# Side-chain replacements in a minibinder against a bacterial sugar-phosphate isomerase

The surface covered by the binder comprised two strands near the target's N-terminus, the end of a helix and the adjoining loops, a mixture of hydrophobic side chains and hydrogen-bonding groups. The target was a bacterial sugar-phosphate isomerase of the RpiB/LacA/LacB family, and the binder was a helical miniprotein of 89 residues. All structures were predicted, and every outcome was computed from their interfaces rather than measured.

Target sequence: MKQNIYIASDHAGFNLKKRAIEFININFPNFNLIDLGCDTNDDSCDYPDFAYKLAKLLAPNTASLGILICGTGIGISIAANRFNWIRAALCYTKEAAVLAKEHNDANVLVLGSRMLAEQNHLDIIQAFITSNFSGDKRHQQRITKLSKLGGINDLYCE

Starting binder: DEERKALLKRFRALLEEAEELTAQAEAISASGSSSRRSRRRRRRLYRQAEDIFVKAKARAGLQGIESEEERELFDQLEQGAVDVIKALQ

Structure prediction before any mutation:
Amino acid sequence: MKQNIYIASDHAGFNLKKRAIEFININFPNFNLIDLGCDTNDDSCDYPDFAYKLAKLLAPNTASLGILICGTGIGISIAANRFNWIRAALCYTKEAAVLAKEHNDANVLVLGSRMLAEQNHLDIIQAFITSNFSGDKRHQQRITKLSKLGGINDLYCE
Amino acid sequence: DEERKALLKRFRALLEEAEELTAQAEAISASGSSSRRSRRRRRRLYRQAEDIFVKAKARAGLQGIESEEERELFDQLEQGAVDVIKALQ
Repeated sequence: MKQNIYIASDHAGFNLKKRAIEFININFPNFNLIDLGCDTNDDSCDYPDFAYKLAKLLAPNTASLGILICGTGIGISIAANRFNWIRAALCYTKEAAVLAKEHNDANVLVLGSRMLAEQNHLDIIQAFITSNFSGDKRHQQRITKLSKLGGINDLYCE
Repeated sequence: DEERKALLKRFRALLEEAEELTAQAEAISASGSSSRRSRRRRRRLYRQAEDIFVKAKARAGLQGIESEEERELFDQLEQGAVDVIKALQ
């Protein structure tokens, strides 16, 4: 069964999203990559809408991964982390992406398209996709606590 | 579990409902109709199917996945959602 990667961005992340799609399709063809939009690089895209769409698809207990992109990554990271099953990691370095997976079992990578050169983002994406949760009991306990914090969501918290 | 069996049955019924809506939308495409009314109806049917797939998948995930039958249902709901999302693009 192919694992899904859902990818979304606002307008500021559009170009990096397209490059990331090309990179992932070439280097990780065993994943099923699904582009959730936005479909334009102009100012018509609101990042909370795309974070929400991705969060619904990543619903609890999926093995699927997400990638969210905006200008700095900060806003879309805030939006994604409103959902208590989302562990979105804003990563500006490869090491952050590795540790987000190994220590926090992050299921969403967040990128700020304006903050780094394109190649740095591609390296971060590769690190995120290829890294795995360590299975460490201390980290698992904290992840379990994190999942119980107040993620009020009328669709998934009923 | 009587309760888990009942929930699984409900989620399977939702899967079937969403698949029927998808089939209706695909039948409009197969008819060759390109009218504005047909395109709007097809899109509406797909969006209805997507909503059901995504909500049912989310609820099944929240219940936890303890059996192979439950895993298969969860995967079918996800695949249905993905297929509809691609069709709407």

On binder helix 2, Val54 and Leu62 lay against target Lys56 and Pro60, respectively. Binder Lys57 hydrogen-bonded to the backbone of target Leu57, and the backbone of binder Gly61 to target Asn61. On helix 3, binder Glu78 hydrogen-bonded to target Asn4, Tyr6 and Ser64, flanked by packing contacts from binder Phe74, Asp75, Val82 and Ile85.

Each mutant was made from, and compared with, the best design so far, called the template. All replacements were in the binder.

## I65Q

I65Q was predicted to be neutral, and the template was kept. Both isoleucine and glutamine at this loop position only grazed target Asn61, suggesting that the side chain contributed little. The backbone hydrogen bond from binder Gly61 to that asparagine disappeared without evident cost.

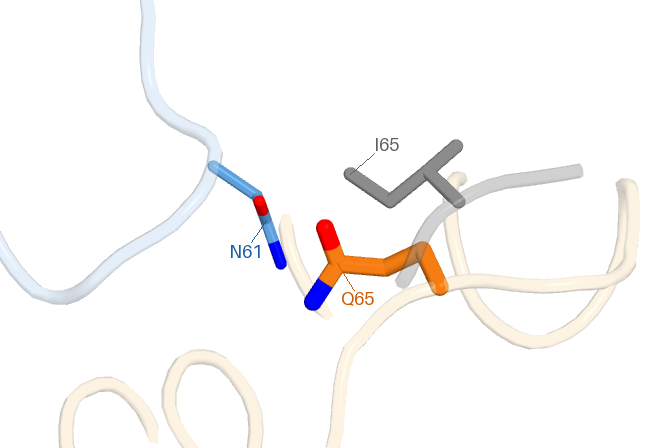
I65Q beside target Asn61, with the old side chain in gray, the new one in orange and the target in blue. These views use one predicted model apiece and draw its polar contacts as dashes; the text counts only contacts that most of the models share.

## V82E/I85V

V82E/I85V ranked lower than the template. On helix 3, Val82 had covered target Tyr6 and Ile34, and Ile85 had covered target Leu36 and Leu57. The mutant could not be placed reliably. Adding a charge over this hydrophobic patch or shortening the isoleucine could each have been responsible.

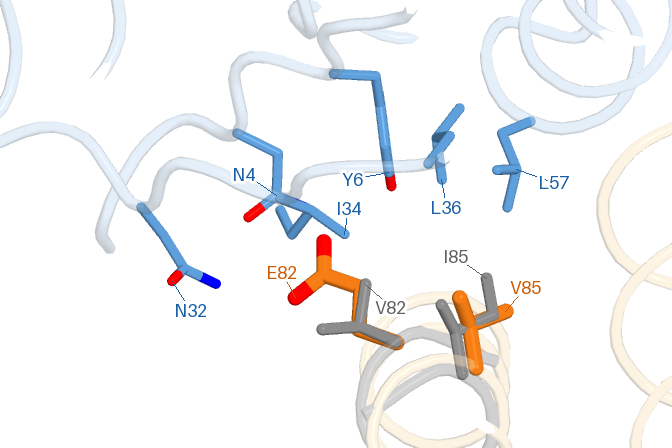
V82E/I85V overlaid on the template's pose, with target Asn4, Tyr6, Asn32, Ile34, Leu36 and Leu57.

## G61L

The calculation disfavored G61L. Glycine had brought the helix 2 backbone within hydrogen-bonding distance of target Asn61. A leucine side chain may have obstructed such a close approach, although the mutant's position was too uncertain to confirm this.

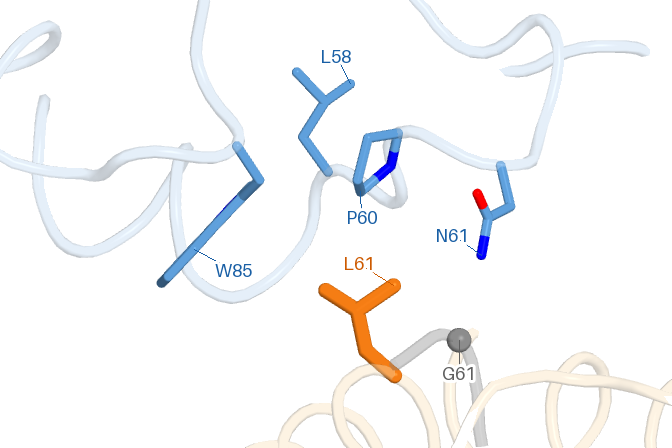
G61L near target Leu58, Pro60, Asn61 and Trp85.

## A58F

A58F was favored by the calculation and entered the template. Alanine on helix 2 had scarcely reached target Ala59, whereas phenylalanine packed against target Ala59, Pro60 and Trp85. Binder Lys57 also gained contact with target Ala59, while binder Ile85 lost target Leu36. The ring probably helped by covering nonpolar surface beyond the reach of a methyl group.

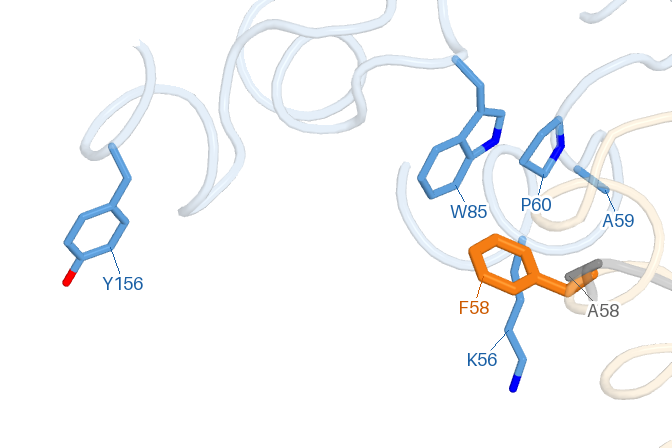
A58F among target Lys56, Ala59, Pro60, Trp85 and Tyr156.

## F58Q/G61V

F58Q/G61V was far inferior by the score. No dependable arrangement emerged to replace the aromatic packing of binder Phe58 and the backbone hydrogen bond of binder Gly61. Both loss of the ring and added bulk at the glycine were plausible causes, consistent with the two preceding mutants.

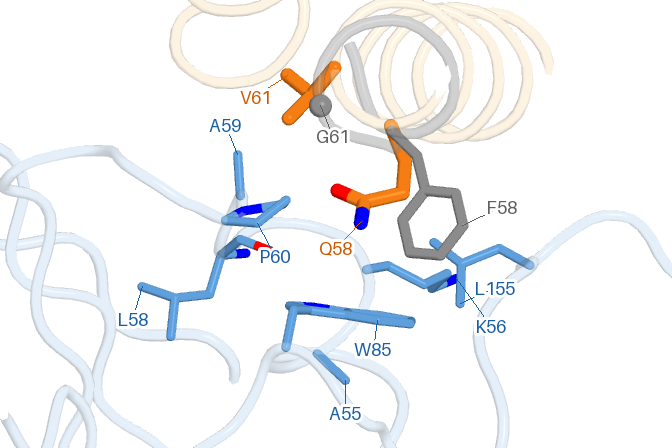
F58Q/G61V with target Ala55, Lys56, Leu58, Ala59, Pro60, Trp85 and Leu155.

## E78N

E78N was predicted to be deleterious. Glutamate on helix 3 had linked target Asn4, Tyr6 and Ser64, but asparagine bonded only to Tyr6. The binder shifted, its Glu50 forming a salt bridge with target Lys56 and its Lys86 losing a hydrogen bond to target Asn32. The shorter, neutral amide apparently could not span the polar cluster.

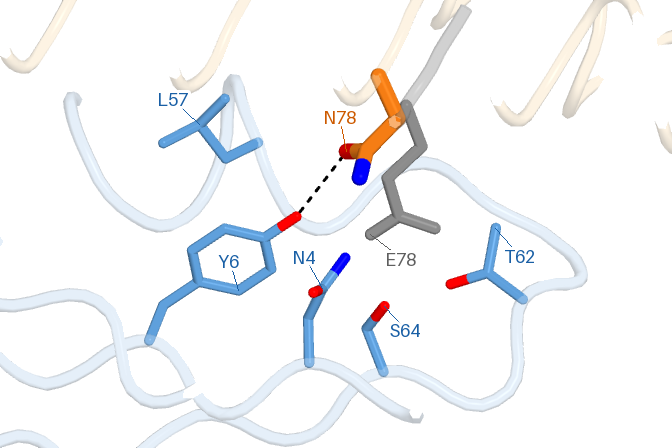
E78N facing target Asn4, Tyr6, Leu57, Thr62 and Ser64.

## F74W

With F74W, the design ranked lower. Phenylalanine on helix 3 had rested on target Ala59 and Thr62, and tryptophan kept only Thr62. Packing was gained at target Met1 and Leu36, but binder Lys57 and Val82 lost theirs with target Ala59 and Tyr6, respectively. The larger ring may have fitted this target loop less well.

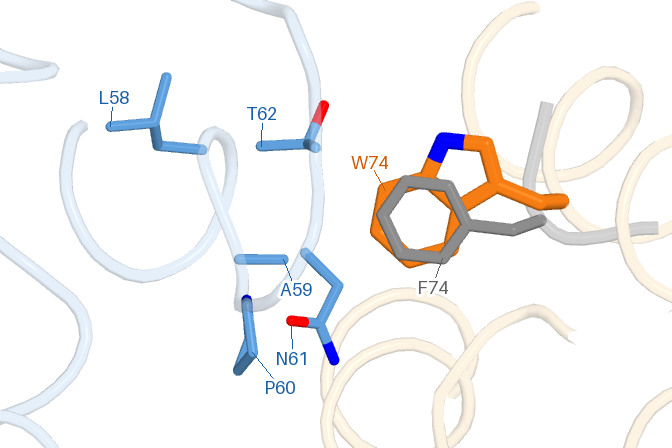
F74W alongside target Leu58, Ala59, Pro60, Asn61 and Thr62.

## E78M/K86G

E78M/K86G was strongly disfavored by the calculation, and its placement was uncertain. Methionine could not be expected to reproduce the hydrogen bonds of binder Glu78. Glycine removed the side chain that had bonded to target Asn32 and may also have destabilized helix 3. The two effects could not be separated.

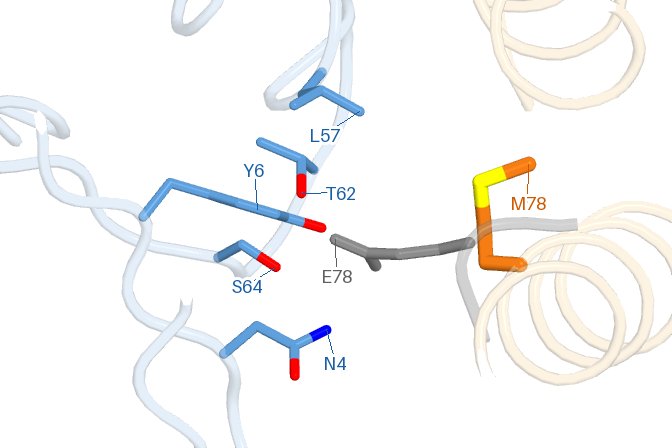
E78M superimposed on the template's pose, with target Asn4, Tyr6, Leu57, Thr62 and Ser64.

## G64N/E78T

G64N/E78T was inferior by the score. In the binder loop, Gly64 had brushed target Asn61, while asparagine found no consistent partner. Binder Thr78 only skimmed target Asn4 and Tyr6, without the glutamate's hydrogen bonds. Insufficient reach would agree with E78N, though the loop replacement may have contributed.

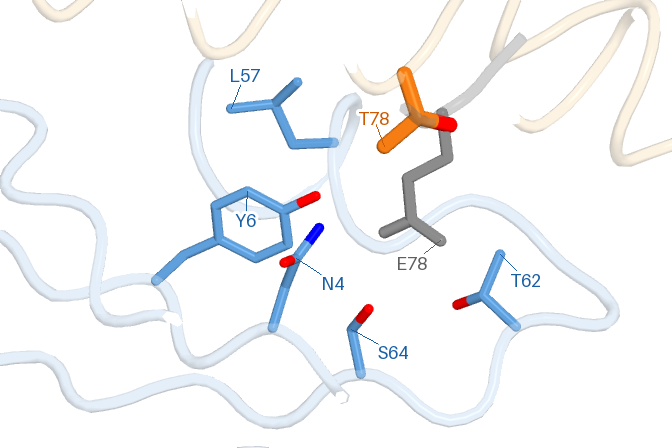
E78T opposite target Asn4, Tyr6, Leu57, Thr62 and Ser64.

## L62V/E78Q

The L62V/E78Q mutant ranked lower. Valine preserved the leucine's contact with target Pro60, but glutamine made only glancing contacts with the polar cluster, and the binder moved. Since glutamine is about as long as glutamate, the carboxylate itself seemed important as a hydrogen-bond acceptor, although a cost from valine was not excluded.

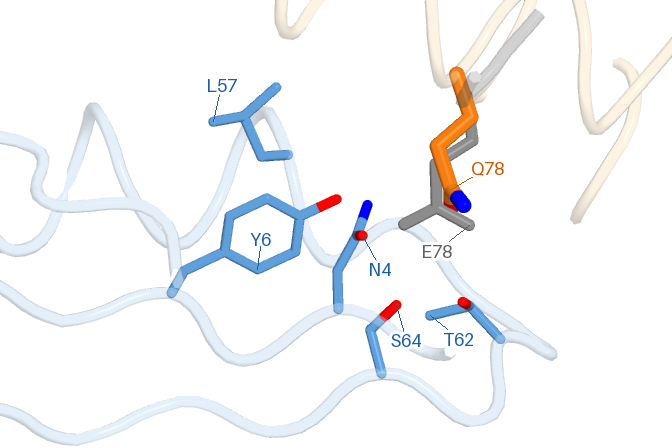
E78Q with target Asn4, Tyr6, Leu57, Thr62 and Ser64.

## K55D/L62R

K55D/L62R was predicted to be beneficial, and both helix 2 replacements were carried forward. Position 62 traded packing on target Pro60 for a salt bridge with target Asp154. Binder Asp55 lightly touched target Leu155, where lysine had made no lasting contact. Binder Phe58 extended onto target Asp154 and Leu155, and binder Lys57 gained a hydrogen bond to target Tyr6. Engaging the target's C-terminal loop was the likely advantage, but neither replacement was tested alone.

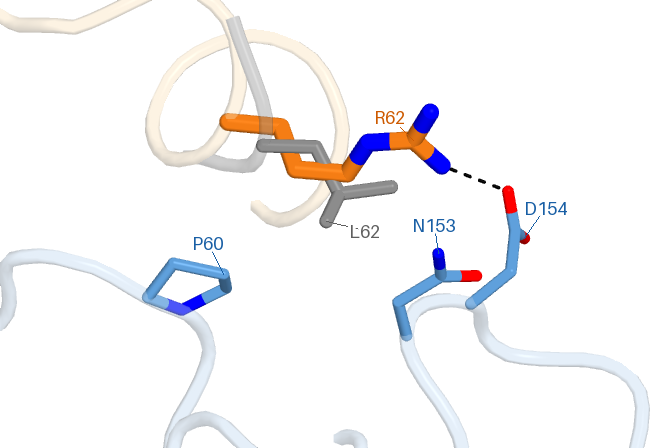
L62R near target Pro60, Asn153 and Asp154.

## I85Q

I85Q ranked far lower than the new template. Isoleucine had packed against target Leu57, whereas glutamine hardly met target Leu36 and Lys53. Nearby, binder Val82 lost its packing on target Tyr6, and binder Lys86 its bond to target Asn32. This end of helix 3 appeared to depend on a hydrophobic anchor.

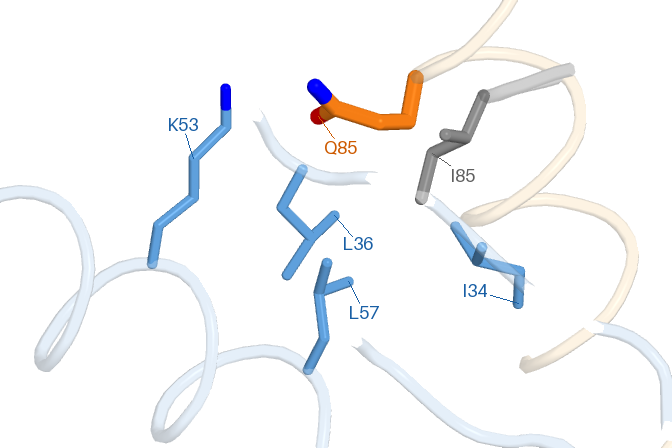
I85Q among target Ile34, Leu36, Lys53 and Leu57.

## F74H

The calculation disfavored F74H. Packing against target Thr62 dwindled to a marginal contact, and binder Lys57 lost its hydrogen bond to target Tyr6. Taken with F74W, this suggested that phenylalanine suited the site better than either a larger ring or a smaller, more polar one.

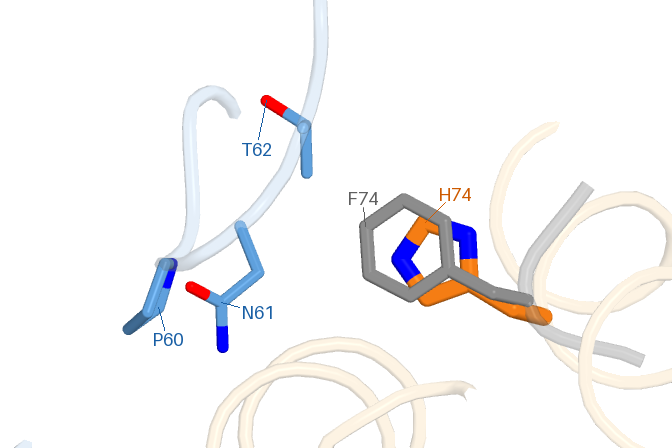
F74H beside target Pro60, Asn61 and Thr62.

## V54Y

V54Y was predicted to be strongly deleterious. Tyrosine on helix 2 retained the valine's contact with target Lys56 and added target Leu57, yet binder Lys57 and Lys86 lost their hydrogen bonds to target Tyr6 and Asn32. The bulky ring may have disturbed the seating of both helices despite adding local packing.

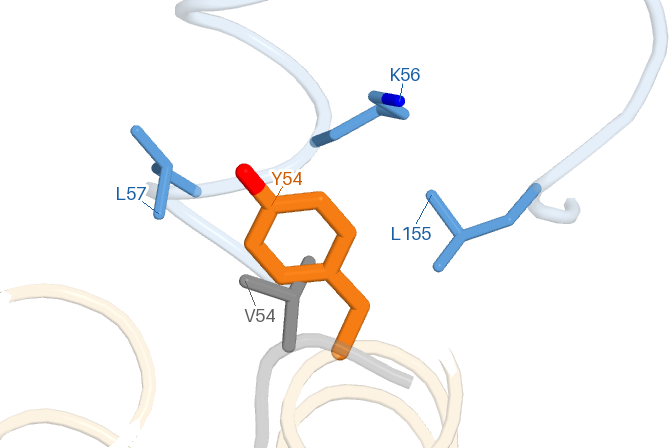
V54Y with target Lys56, Leu57 and Leu155.

## D55R/R62L

By the score, D55R/R62L was inferior. The restored leucine returned to target Pro60, and Arg55 found no stable partner. Target Asp154 lost its salt bridges with binder Arg62 and Arg59, as well as its contact with binder Phe58. This supported a role for charge pairing there, although positions 55 and 62 had again changed together.

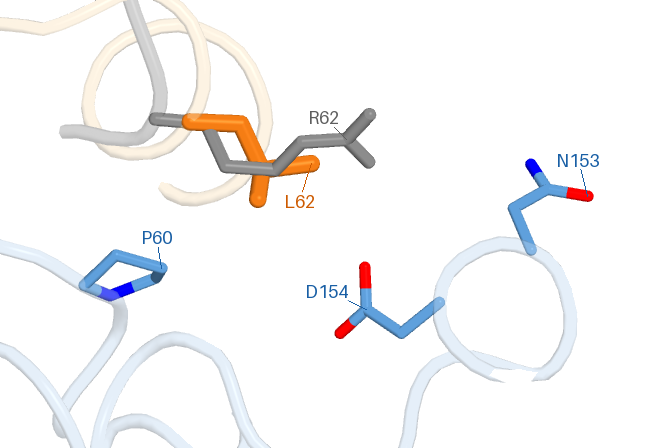
R62L next to target Pro60, Asn153 and Asp154.

## K57N

K57N was superior by the score and joined the template. Lysine on helix 2 had hydrogen-bonded to target Tyr6 and the target Leu57 backbone while lying against target Ala59. Asparagine only grazed Leu57 and Ala59, and binder Phe58 also lost its packing on that alanine. These losses did not explain the improvement.

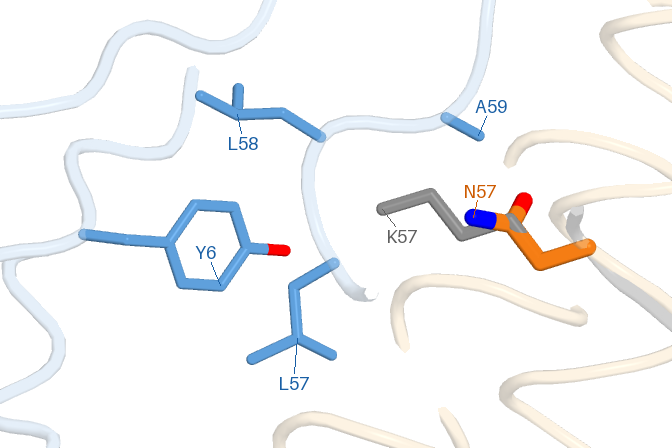
K57N facing target Tyr6, Leu57, Leu58 and Ala59.

## G64T/D75K

G64T/D75K was heavily disfavored by the calculation. Threonine lost the glycine's faint contact with target Asn61, while lysine on helix 3 still lay against target Met1, as aspartate had. Binder Arg62 exchanged its salt bridge with target Asp154 for packing on target Pro60, and binder Phe74 left target Ala59 and Thr62. Either altered loop geometry or the charge reversal could have caused these indirect losses.

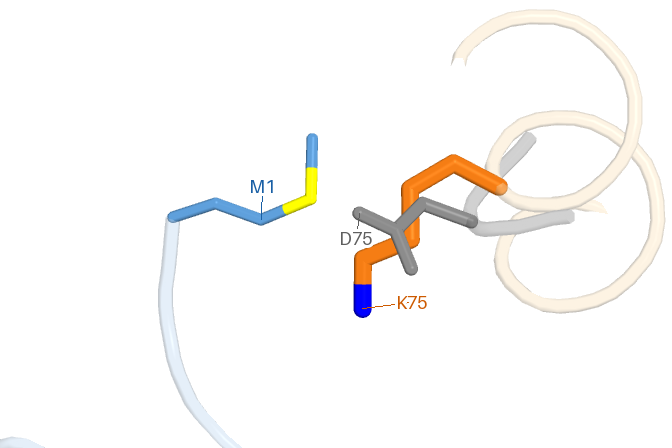
D75K beside target Met1.

## D75E

D75E ranked far lower. Glutamate kept the aspartate's charge but not its contact with target Met1, and neighboring binder Phe74 again lost target Ala59 and Thr62. Since both lysine and glutamate accompanied that loss, a short side chain may have mattered at position 75; negative charge alone was insufficient.

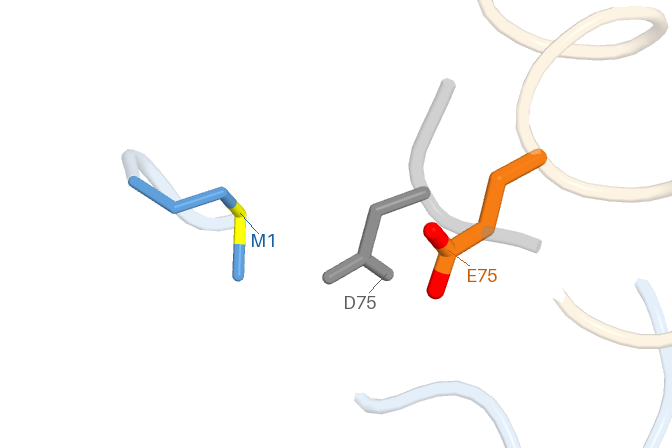
D75E near target Met1.

## The resulting complex

The best design overall carried K55D/K57N/A58F/L62R. It ranked far higher than the starting binder, and its interface was predicted with confidence.

Final binder: DEERKALLKRFRALLEEAEELTAQAEAISASGSSSRRSRRRRRRLYRQAEDIFVDANFRAGRQGIESEEERELFDQLEQGAVDVIKALQ

All retained replacements lay on helix 2. Binder Phe58 packed against target Pro60, Trp85, Asp154 and Leu155, while binder Arg62 paired with target Asp154 and hydrogen-bonded to the backbone of target Asn153.

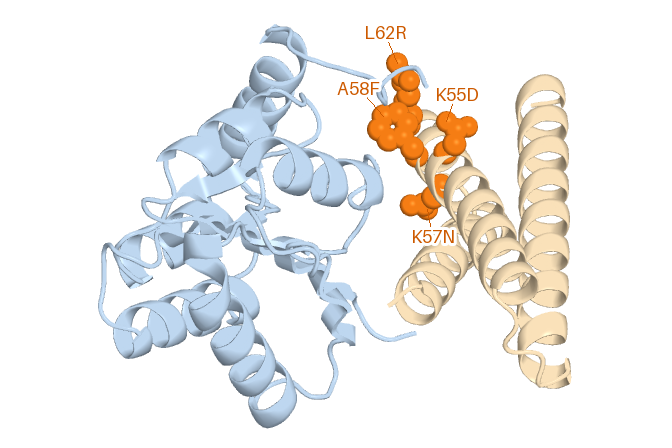
The final complex, with the target in pale blue, the binder in pale orange and the side chains changed by K55D/K57N/A58F/L62R as orange spheres.

## What the predictions favored against this target

On binder helix 2, the predictions favored an aromatic ring at position 58 to cover target Pro60 and Trp85, a compact valine at 54, and glycine at 61, where the backbone approached target Asn61. Arginine at 62, reaching target Asp154, was favored together with aspartate at 55. Asparagine was preferred to lysine at 57 for reasons the contacts left open.

On binder helix 3, they favored glutamate at 78 for target Asn4, Tyr6 and Ser64; every mutant that replaced it ranked lower. They also favored phenylalanine at 74, the short aspartate at 75, and aliphatic side chains at 82 and 85 over target Tyr6, Ile34, Leu36 and Leu57, with the clearer evidence at 85. Binder Gln79 on target Met1, and hydrogen bonds from binder Lys86 and Gln89 to target Asn32 and the Asp35 backbone, completed the interface, though none was tested alone.

The binder changes to avoid, by these calculations, were bulk at 54 or 61, a different ring at 74, a longer side chain at 75, loss of the carboxylate at 78 and a polar residue at 85. Added size was predicted to help where it reached uncovered surface, as in A58F, while even a conservative replacement such as D75E could be costly at an existing contact.